The target is a DUF1828 domain-containing protein from Lactobacillus.

Target sequence: MFDNSLFDVLSSSWNNWKDDDIAIKPYEENEYIVLTNRVNGLNDGISFYLTLNDDGTYSLTDKILTSYLVDSQITNIRPLMNDLARMAAEYGVLIANQGAFVNNGIGLSNLNSAVQNFAELLDNVVDYAQLNAR

Starting binder sequence: QSYFPSREAAIEDIVAKAREIAAKVDKPAEITVDGDVVTANGGIRVEVNEDGSIKRYSPPTDGLRLGDELSYEIYRFIHQLQHNILMAER

Co-folded model of the target and the binder:
Amino acid sequence: MFDNSLFDVLSSSWNNWKDDDIAIKPYEENEYIVLTNRVNGLNDGISFYLTLNDDGTYSLTDKILTSYLVDSQITNIRPLMNDLARMAAEYGVLIANQGAFVNNGIGLSNLNSAVQNFAELLDNVVDYAQLNAR
Amino acid sequence: QSYFPSREAAIEDIVAKAREIAAKVDKPAEITVDGDVVTANGGIRVEVNEDGSIKRYSPPTDGLRLGDELSYEIYRFIHQLQHNILMAER
Repeated sequence: MFDNSLFDVLSSSWNNWKDDDIAIKPYEENEYIVLTNRVNGLNDGISFYLTLNDDGTYSLTDKILTSYLVDSQITNIRPLMNDLARMAAEYGVLIANQGAFVNNGIGLSNLNSAVQNFAELLDNVVDYAQLNAR
Repeated sequence: QSYFPSREAAIEDIVAKAREIAAKVDKPAEITVDGDVVTANGGIRVEVNEDGSIKRYSPPTDGLRLGDELSYEIYRFIHQLQHNILMAER
């Protein structure tokens, strides 16, 4: 059964931010796909993965999709990585070895802000790459 | 109304689009259909509800890395399809 508690937290926040709801879909055990109403500069809808960790905290990741989009559709991402890491750090997000954006250790009370910030960051990453394409 | 009229219609669209993507990058399509499940290149798996909506889908199984164009383009398509289905359901 879909976790209504998690949906209620995220949905409430989306009502304050926009009229459009987000959708949370089960993906694997303790993992969900978060679908947002944001569209990036490549006209891709922004979505990412939410995991409930064993310690009761949450994690967010795009599973490399954003870095892939930049590198394949905009410009070589490698020269931008230091800038992108600084941008991500302002949102509490790390960029892992293969280019995955990751936010770990999120408590339920902060989850809504973290989801909104993650979506905003992923949108801004694409915008930044487009502005700095050769 | 539903984005697709049926499970069969949704599966047909997913298979056709995955094949189109594979052809566009000149690679063989590796797609199977087993009931309500489509499996595509890279182990991408899509489960389709009776009404044609997507129940769940997965990224490529392993080898998530920059440069795996075919698997990521199919996965990107599935991400966008689910996004579009959600938007239509609102």

All structures and outcomes here come from computed predictions, not from measurements of binding.

## Variant 1: Y75→V

Q: Binder Y75, on helix 2, rests against target Y49 and hydrogen-bonds to it. What does valine do here?

A: The variant is less likely to bind, by the model, and finds no reliable docked position. Valine is probably too short to fill the ring's place. The starting design remains the parent sequence.

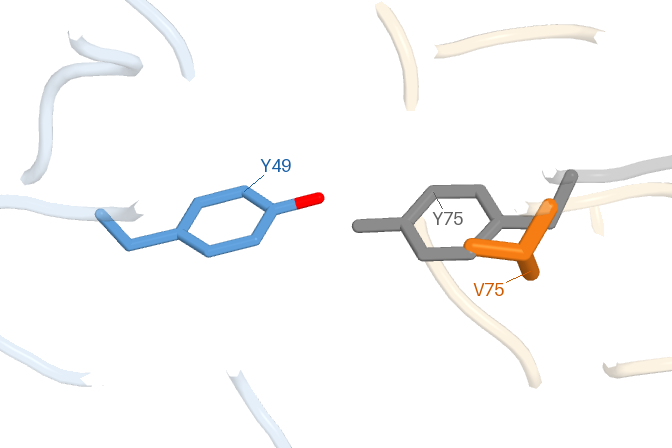
Y75→V beside target Y49, with the old side chain gray, the new one orange and target residues blue. Only one of the repeated predictions is pictured each time, with dashes for its possible hydrogen bonds; the text goes by what most predictions agree on, which may be fewer bonds.

## Variant 2: Q82→S

Q: Binder Q82, on helix 2, only grazes target K25 and L35. What follows from shortening it to serine?

A: The mutation is predicted to weaken binding and is dropped. The model cannot place the binder with confidence, which such faint original contacts do not explain.

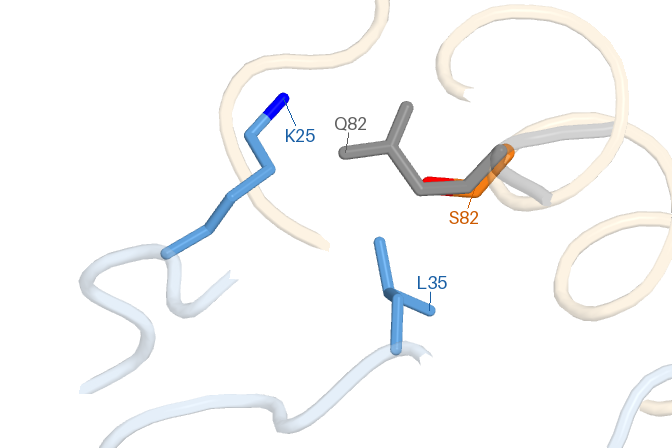
Q82→S with target K25 and L35.

## Variant 3: Y75→N

Q: Can asparagine, a small polar residue, replace binder Y75 in its packing and hydrogen bond with target Y49?

A: Binding is predicted to weaken, and the parent sequence stays. No dependable arrangement emerges. With valine also falling short, the missing feature may be the large ring.

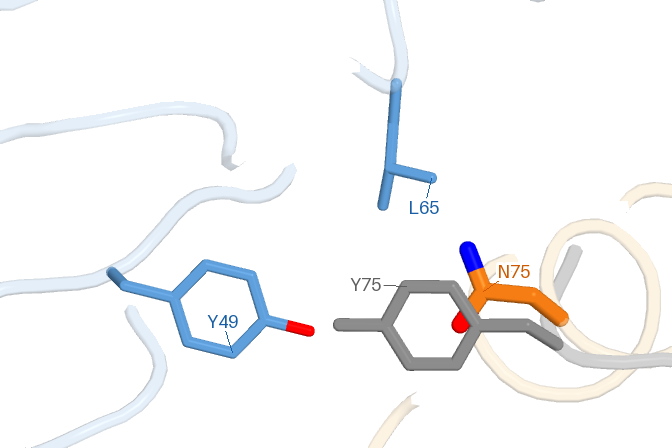
Y75→N with target Y49 and L65.

## Variant 4: R56→N

Q: Binder R56, on strand 4, hydrogen-bonds to the backbone of target Y27. How does the shorter, neutral asparagine fare?

A: Predicted binding is about the same, so the mutation is not kept. N56 lies against target Y27, and binder L86 gains contact with target K25. This packing may offset the lost bond.

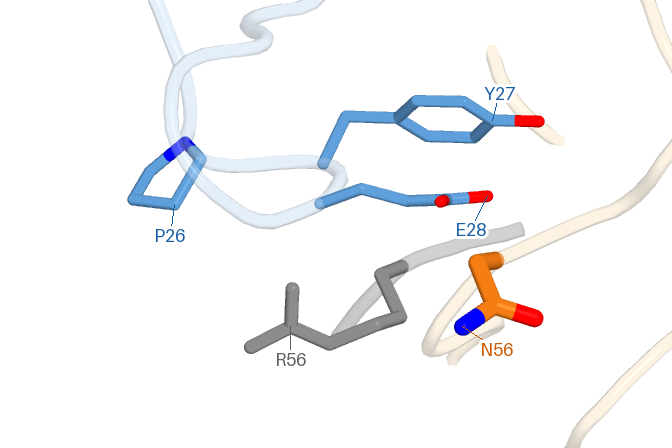
R56→N with target P26, Y27 and E28.

## Variant 5: H79→Y

Q: Binder H79, on helix 2, hydrogen-bonds to target S47 and Y49 and nestles against both and L65. What happens with tyrosine?

A: By the model, this variant is less likely to bind, and it is set aside. Its docking is uncertain. The larger ring probably cannot fit the site while reproducing histidine's hydrogen bonds.

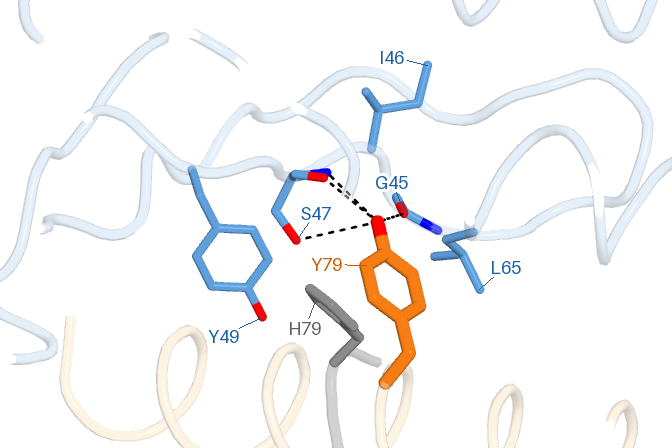
H79→Y with target G45, I46, S47, Y49 and L65.

## Variant 6: H83→F

Q: Binder H83, one helical turn further on, covers target G45 and hydrogen-bonds to the backbone of T36. What is the effect of phenylalanine?

A: Weaker binding is predicted, so histidine stays. The model settles on no trustworthy complex. Phenylalanine offers a ring but no polar atoms, which suggests that the hydrogen bond or histidine's smaller size matters.

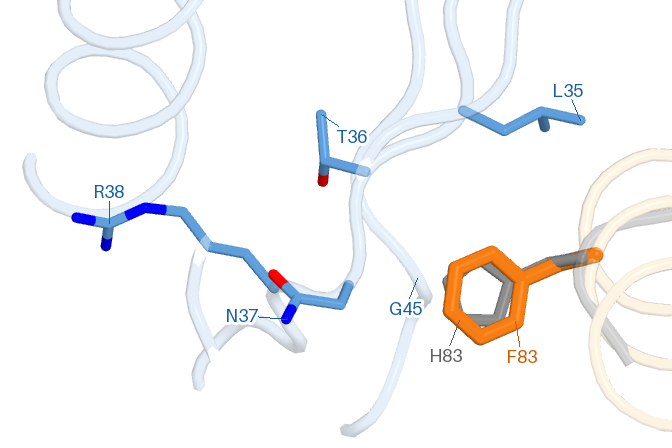
H83→F with target L35, T36, N37, R38 and G45.

## Variant 7: R90→K

Q: Binder R90, the last residue, brushes target D21. Does lysine change anything?

A: The variant is about as likely to bind, by the model, and is not adopted. K90 lightly touches target D21 and N37, while binder L66 loses contact with target S67. One flexible, positive side chain seems as good as another at this edge.

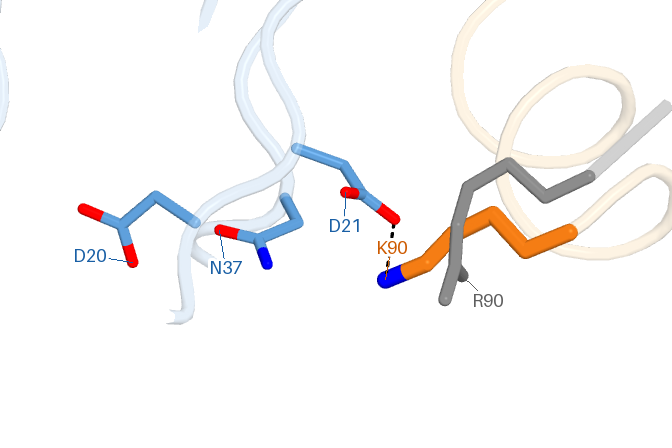
R90→K with target D20, D21 and N37.

## Variant 8: Y75→F

Q: Binder Y75 meets target Y49 through packing and a hydrogen bond. What if phenylalanine removes just its hydroxyl?

A: Predicted binding hardly changes, and the parent sequence keeps tyrosine. F75 only skims target Y49. Set beside valine and asparagine, this suggests that the ring matters more than the hydroxyl, though so light a contact does not show why.

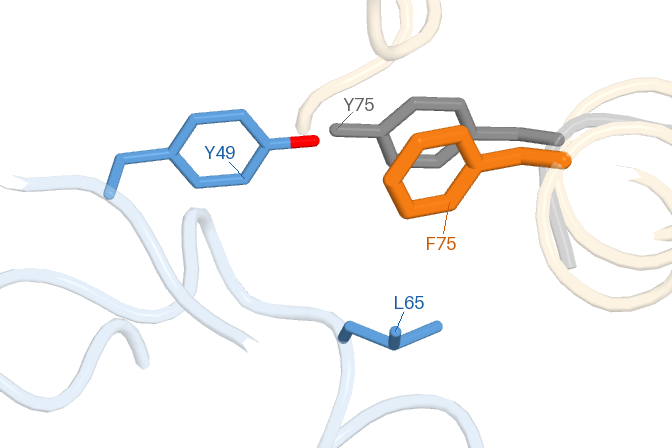
Y75→F with target Y49 and L65.

## Variant 9: Y72→G

Q: Binder Y72, on helix 2, leans on target Y68. What happens when glycine removes the side chain altogether?

A: The variant is far more likely to bind, by the model, and becomes the parent sequence. G72 has only faint contact with target Y68 and S72. Binder L64 now meets target Y68, the backbone of binder G67 bonds to target D71, and binder Y75 switches its hydrogen bond from target Y49 to the K63 backbone. Binder Y57 loses contact with target I33, and binder E73 its bond to target Y68. The bulky ring may have kept the neighbouring loop from settling against the target's helix.

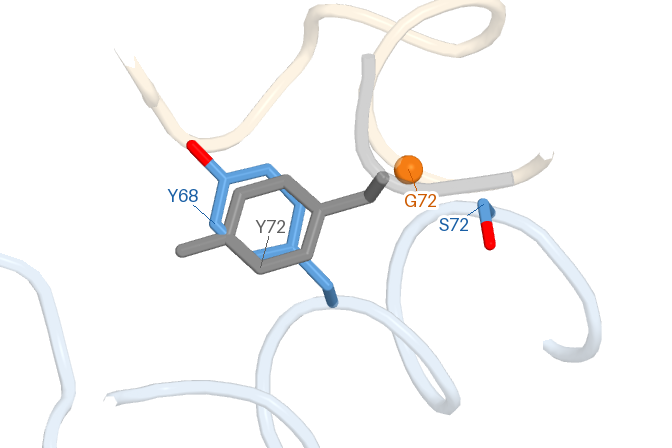
Y72→G with target Y68 and S72, the earlier binder superimposed on the variant's pose.

## Variant 10: D68→E

Q: Binder D68, in the loop before helix 2, just reaches target Y68. How does glutamate, one carbon longer, compare?

A: It is predicted to weaken binding and is discarded. E68 makes no lasting contact with the target, but so small a loss explains little. Aspartate may help shape the binder's own loop.

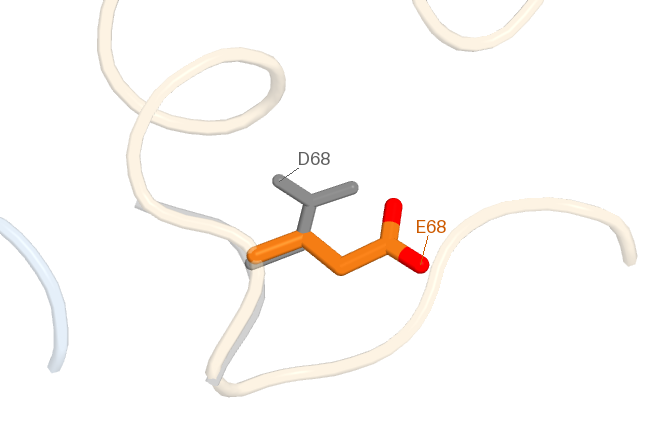
D68→E, with no target residue near enough to draw.

## Variant 11: L86→E

Q: Binder L86, late in helix 2, sits against target I33 and L35, near K25. What does glutamate bring?

A: The variant is less likely to bind, by the model, so leucine stays. E86 forms a salt bridge with target K25 and still touches L35, but leaves I33. Elsewhere, binder E73 gains bonds to target Y68, while binder G67 and R76 lose theirs to target D71 and L42. The salt bridge probably cannot repay the cost of putting a charge on a hydrophobic patch.

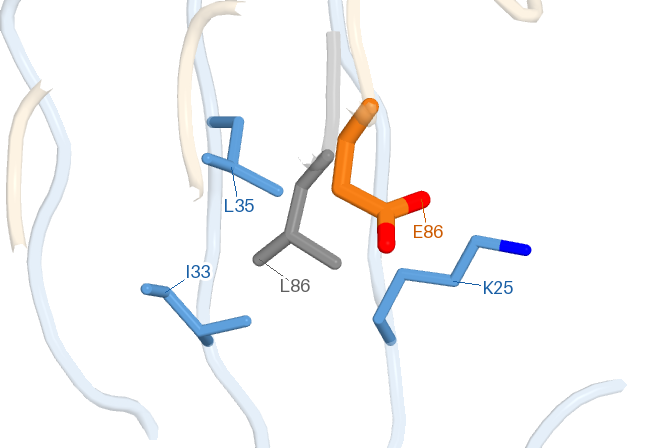
L86→E with target K25, I33 and L35.

## Variant 12: E89→Y

Q: Binder E89, at the end of helix 2, has a glancing contact with target K25. What comes of tyrosine?

A: The model finds binding about equally likely, and the parent sequence stands. Y89 touches target K25 just as lightly, although binder R56 and P60 gain contacts with target E28 and Y68, respectively. Position 89 seems too peripheral for a ring to help.

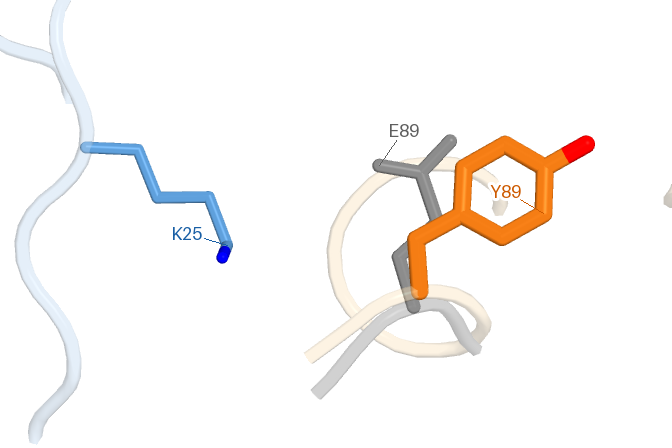
E89→Y with target K25.

## Variant 13: R76→M

Q: Binder R76, on helix 2, forms a salt bridge with target D44, hydrogen-bonds to Q73 and the L42 backbone, and lies along L69. How does methionine, long but uncharged, perform?

A: It is predicted to weaken binding greatly and is rejected. The binder shifts, and M76 holds no consistent contact with the target. Binder H79 and Q82 lose hydrogen bonds to the target's S47 backbone and Y49, respectively. Arginine's charged tip likely anchors the whole helix.

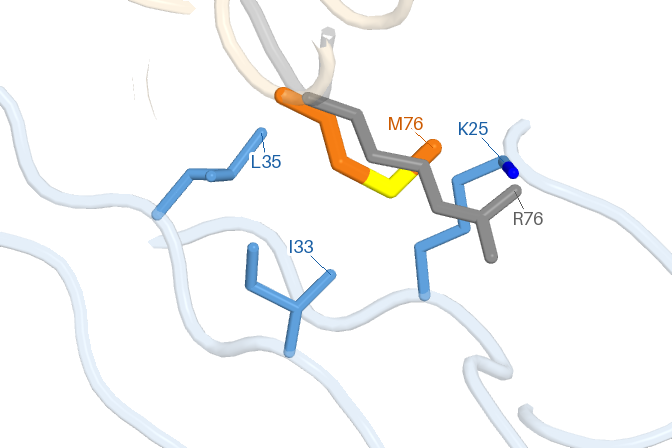
R76→M with target K25, I33 and L35, the parent binder superimposed on the variant's pose.

## Variant 14: L66→R

Q: Binder L66, in the loop before helix 2, presses against target S67 and Y68, and its backbone hydrogen-bonds to Y68. What does arginine do?

A: The mutation is predicted to strengthen binding greatly, and it joins Y72→G in the parent sequence. R66 itself has no persistent target contact. Instead, binder P60 meets target Y68, the backbone of binder G63 bonds to that tyrosine, and binder L64 reaches target S67. Binder P59, G67 and H79 each give up a contact. The gain seems indirect: arginine tolerates solvent better than leucine and may let the loop refit around target Y68.

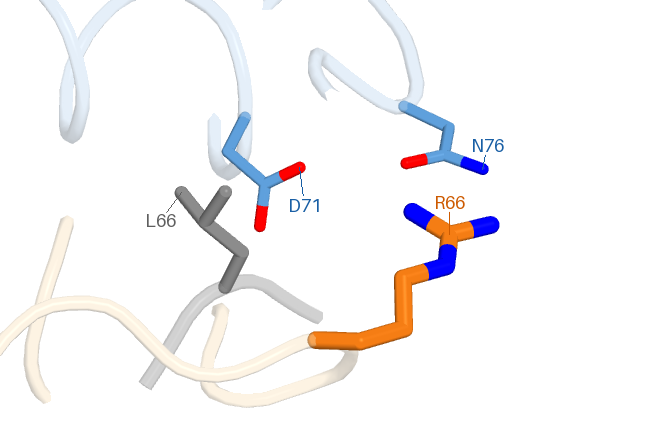
L66→R with target D71 and N76, the earlier binder superimposed on the variant's pose.

## Variant 15: Q80→E

Q: Binder Q80, on helix 2, lies against target D44 and hydrogen-bonds to the G45 backbone. What changes with glutamate, which has nearly the same shape?

A: By the model, the variant is far less likely to bind, and glutamine is retained. E80 keeps both contacts but puts a negative charge beside target D44. Binder G63 and L64 lose backbone bonds to target Y68, and binder R76 its bond to target Q73. Repulsion between the two acids is the likely cause.

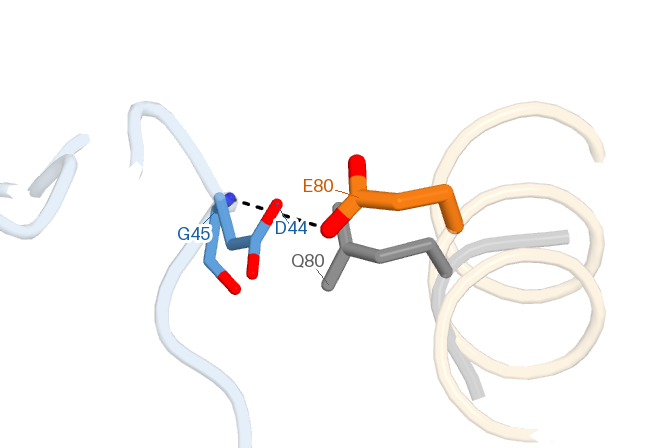
Q80→E with target D44 and G45.

## Variant 16: Y75→L

Q: Binder Y75 now fits against target L65 and Y68 and hydrogen-bonds to the K63 backbone. Can leucine take its place?

A: Much weaker binding is predicted, and the parent sequence is unchanged. Binder L75 merely grazes target L65. Binder Y57 and G63 lose backbone bonds to target Y27 and Y68, respectively, and binder L64 leaves target D71. As the earlier mutations here suggest, the site seems to need an aromatic ring's reach and flat face.

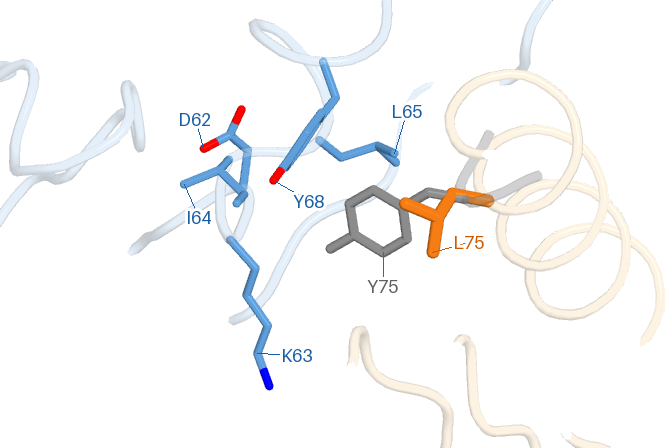
Y75→L with target D62, K63, I64, L65 and Y68.

## Variant 17: E89→L

Q: Binder E89 still only brushes target K25. What is the result of leucine?

A: Predicted binding stays about level, so the mutation is not carried forward. L89 has no regular target contact, while binder D62 gains a hydrogen bond to target Y68 and binder H79 touches target Y49 again. As with tyrosine, this position appears to matter little.

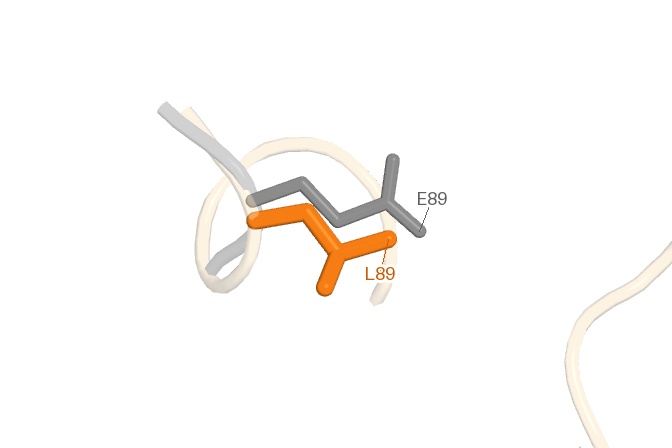
E89→L, with no target residue close enough to show.

## What the target asks of a binder

The best design carries Y72→G and L66→R. By the model, it is far more likely to bind than the starting design, and its interface is predicted with confidence.

Final binder sequence: QSYFPSREAAIEDIVAKAREIAAKVDKPAEITVDGDVVTANGGIRVEVNEDGSIKRYSPPTDGLRRGDELSGEIYRFIHQLQHNILMAER

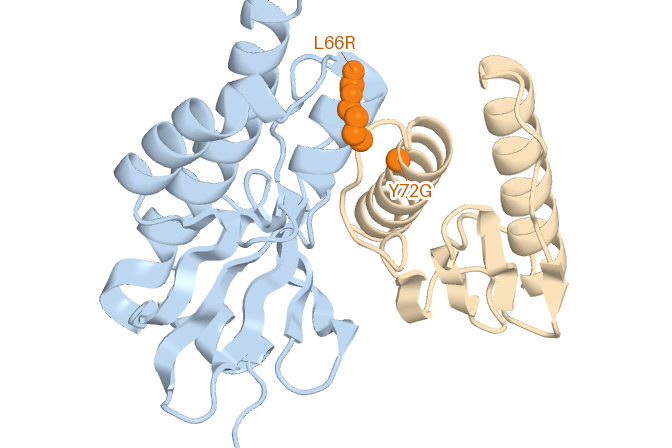
The whole final complex, with the target pale blue, the binder pale orange and the side chains that differ from the start as orange spheres.

The predictions favor an interface carried by binder helix 2. They call for an aromatic ring at 75 against target L65 and Y68, arginine at 76 paired with target D44, and neutral glutamine at 80 beside that same acid. Histidines suit 79 and 83, both bonding to target S47. Glutamine at 82 bonds to target Y49, and hydrophobic leucine at 86 covers target I33 and L35.

They also favor a binder loop that fits around target Y68 through P60, G63 and L64, apparently helped by glycine at 72 and arginine at 66. Binder positions 56, 89 and 90 tolerate the substitutions tried.

The changes to avoid, by the model, are acids at binder positions 80 and 86, loss of the ring at 75 or the charge at 76, and larger rings in place of the histidines. Serine at 82 and glutamate at 68 are also disfavored, for less clear reasons.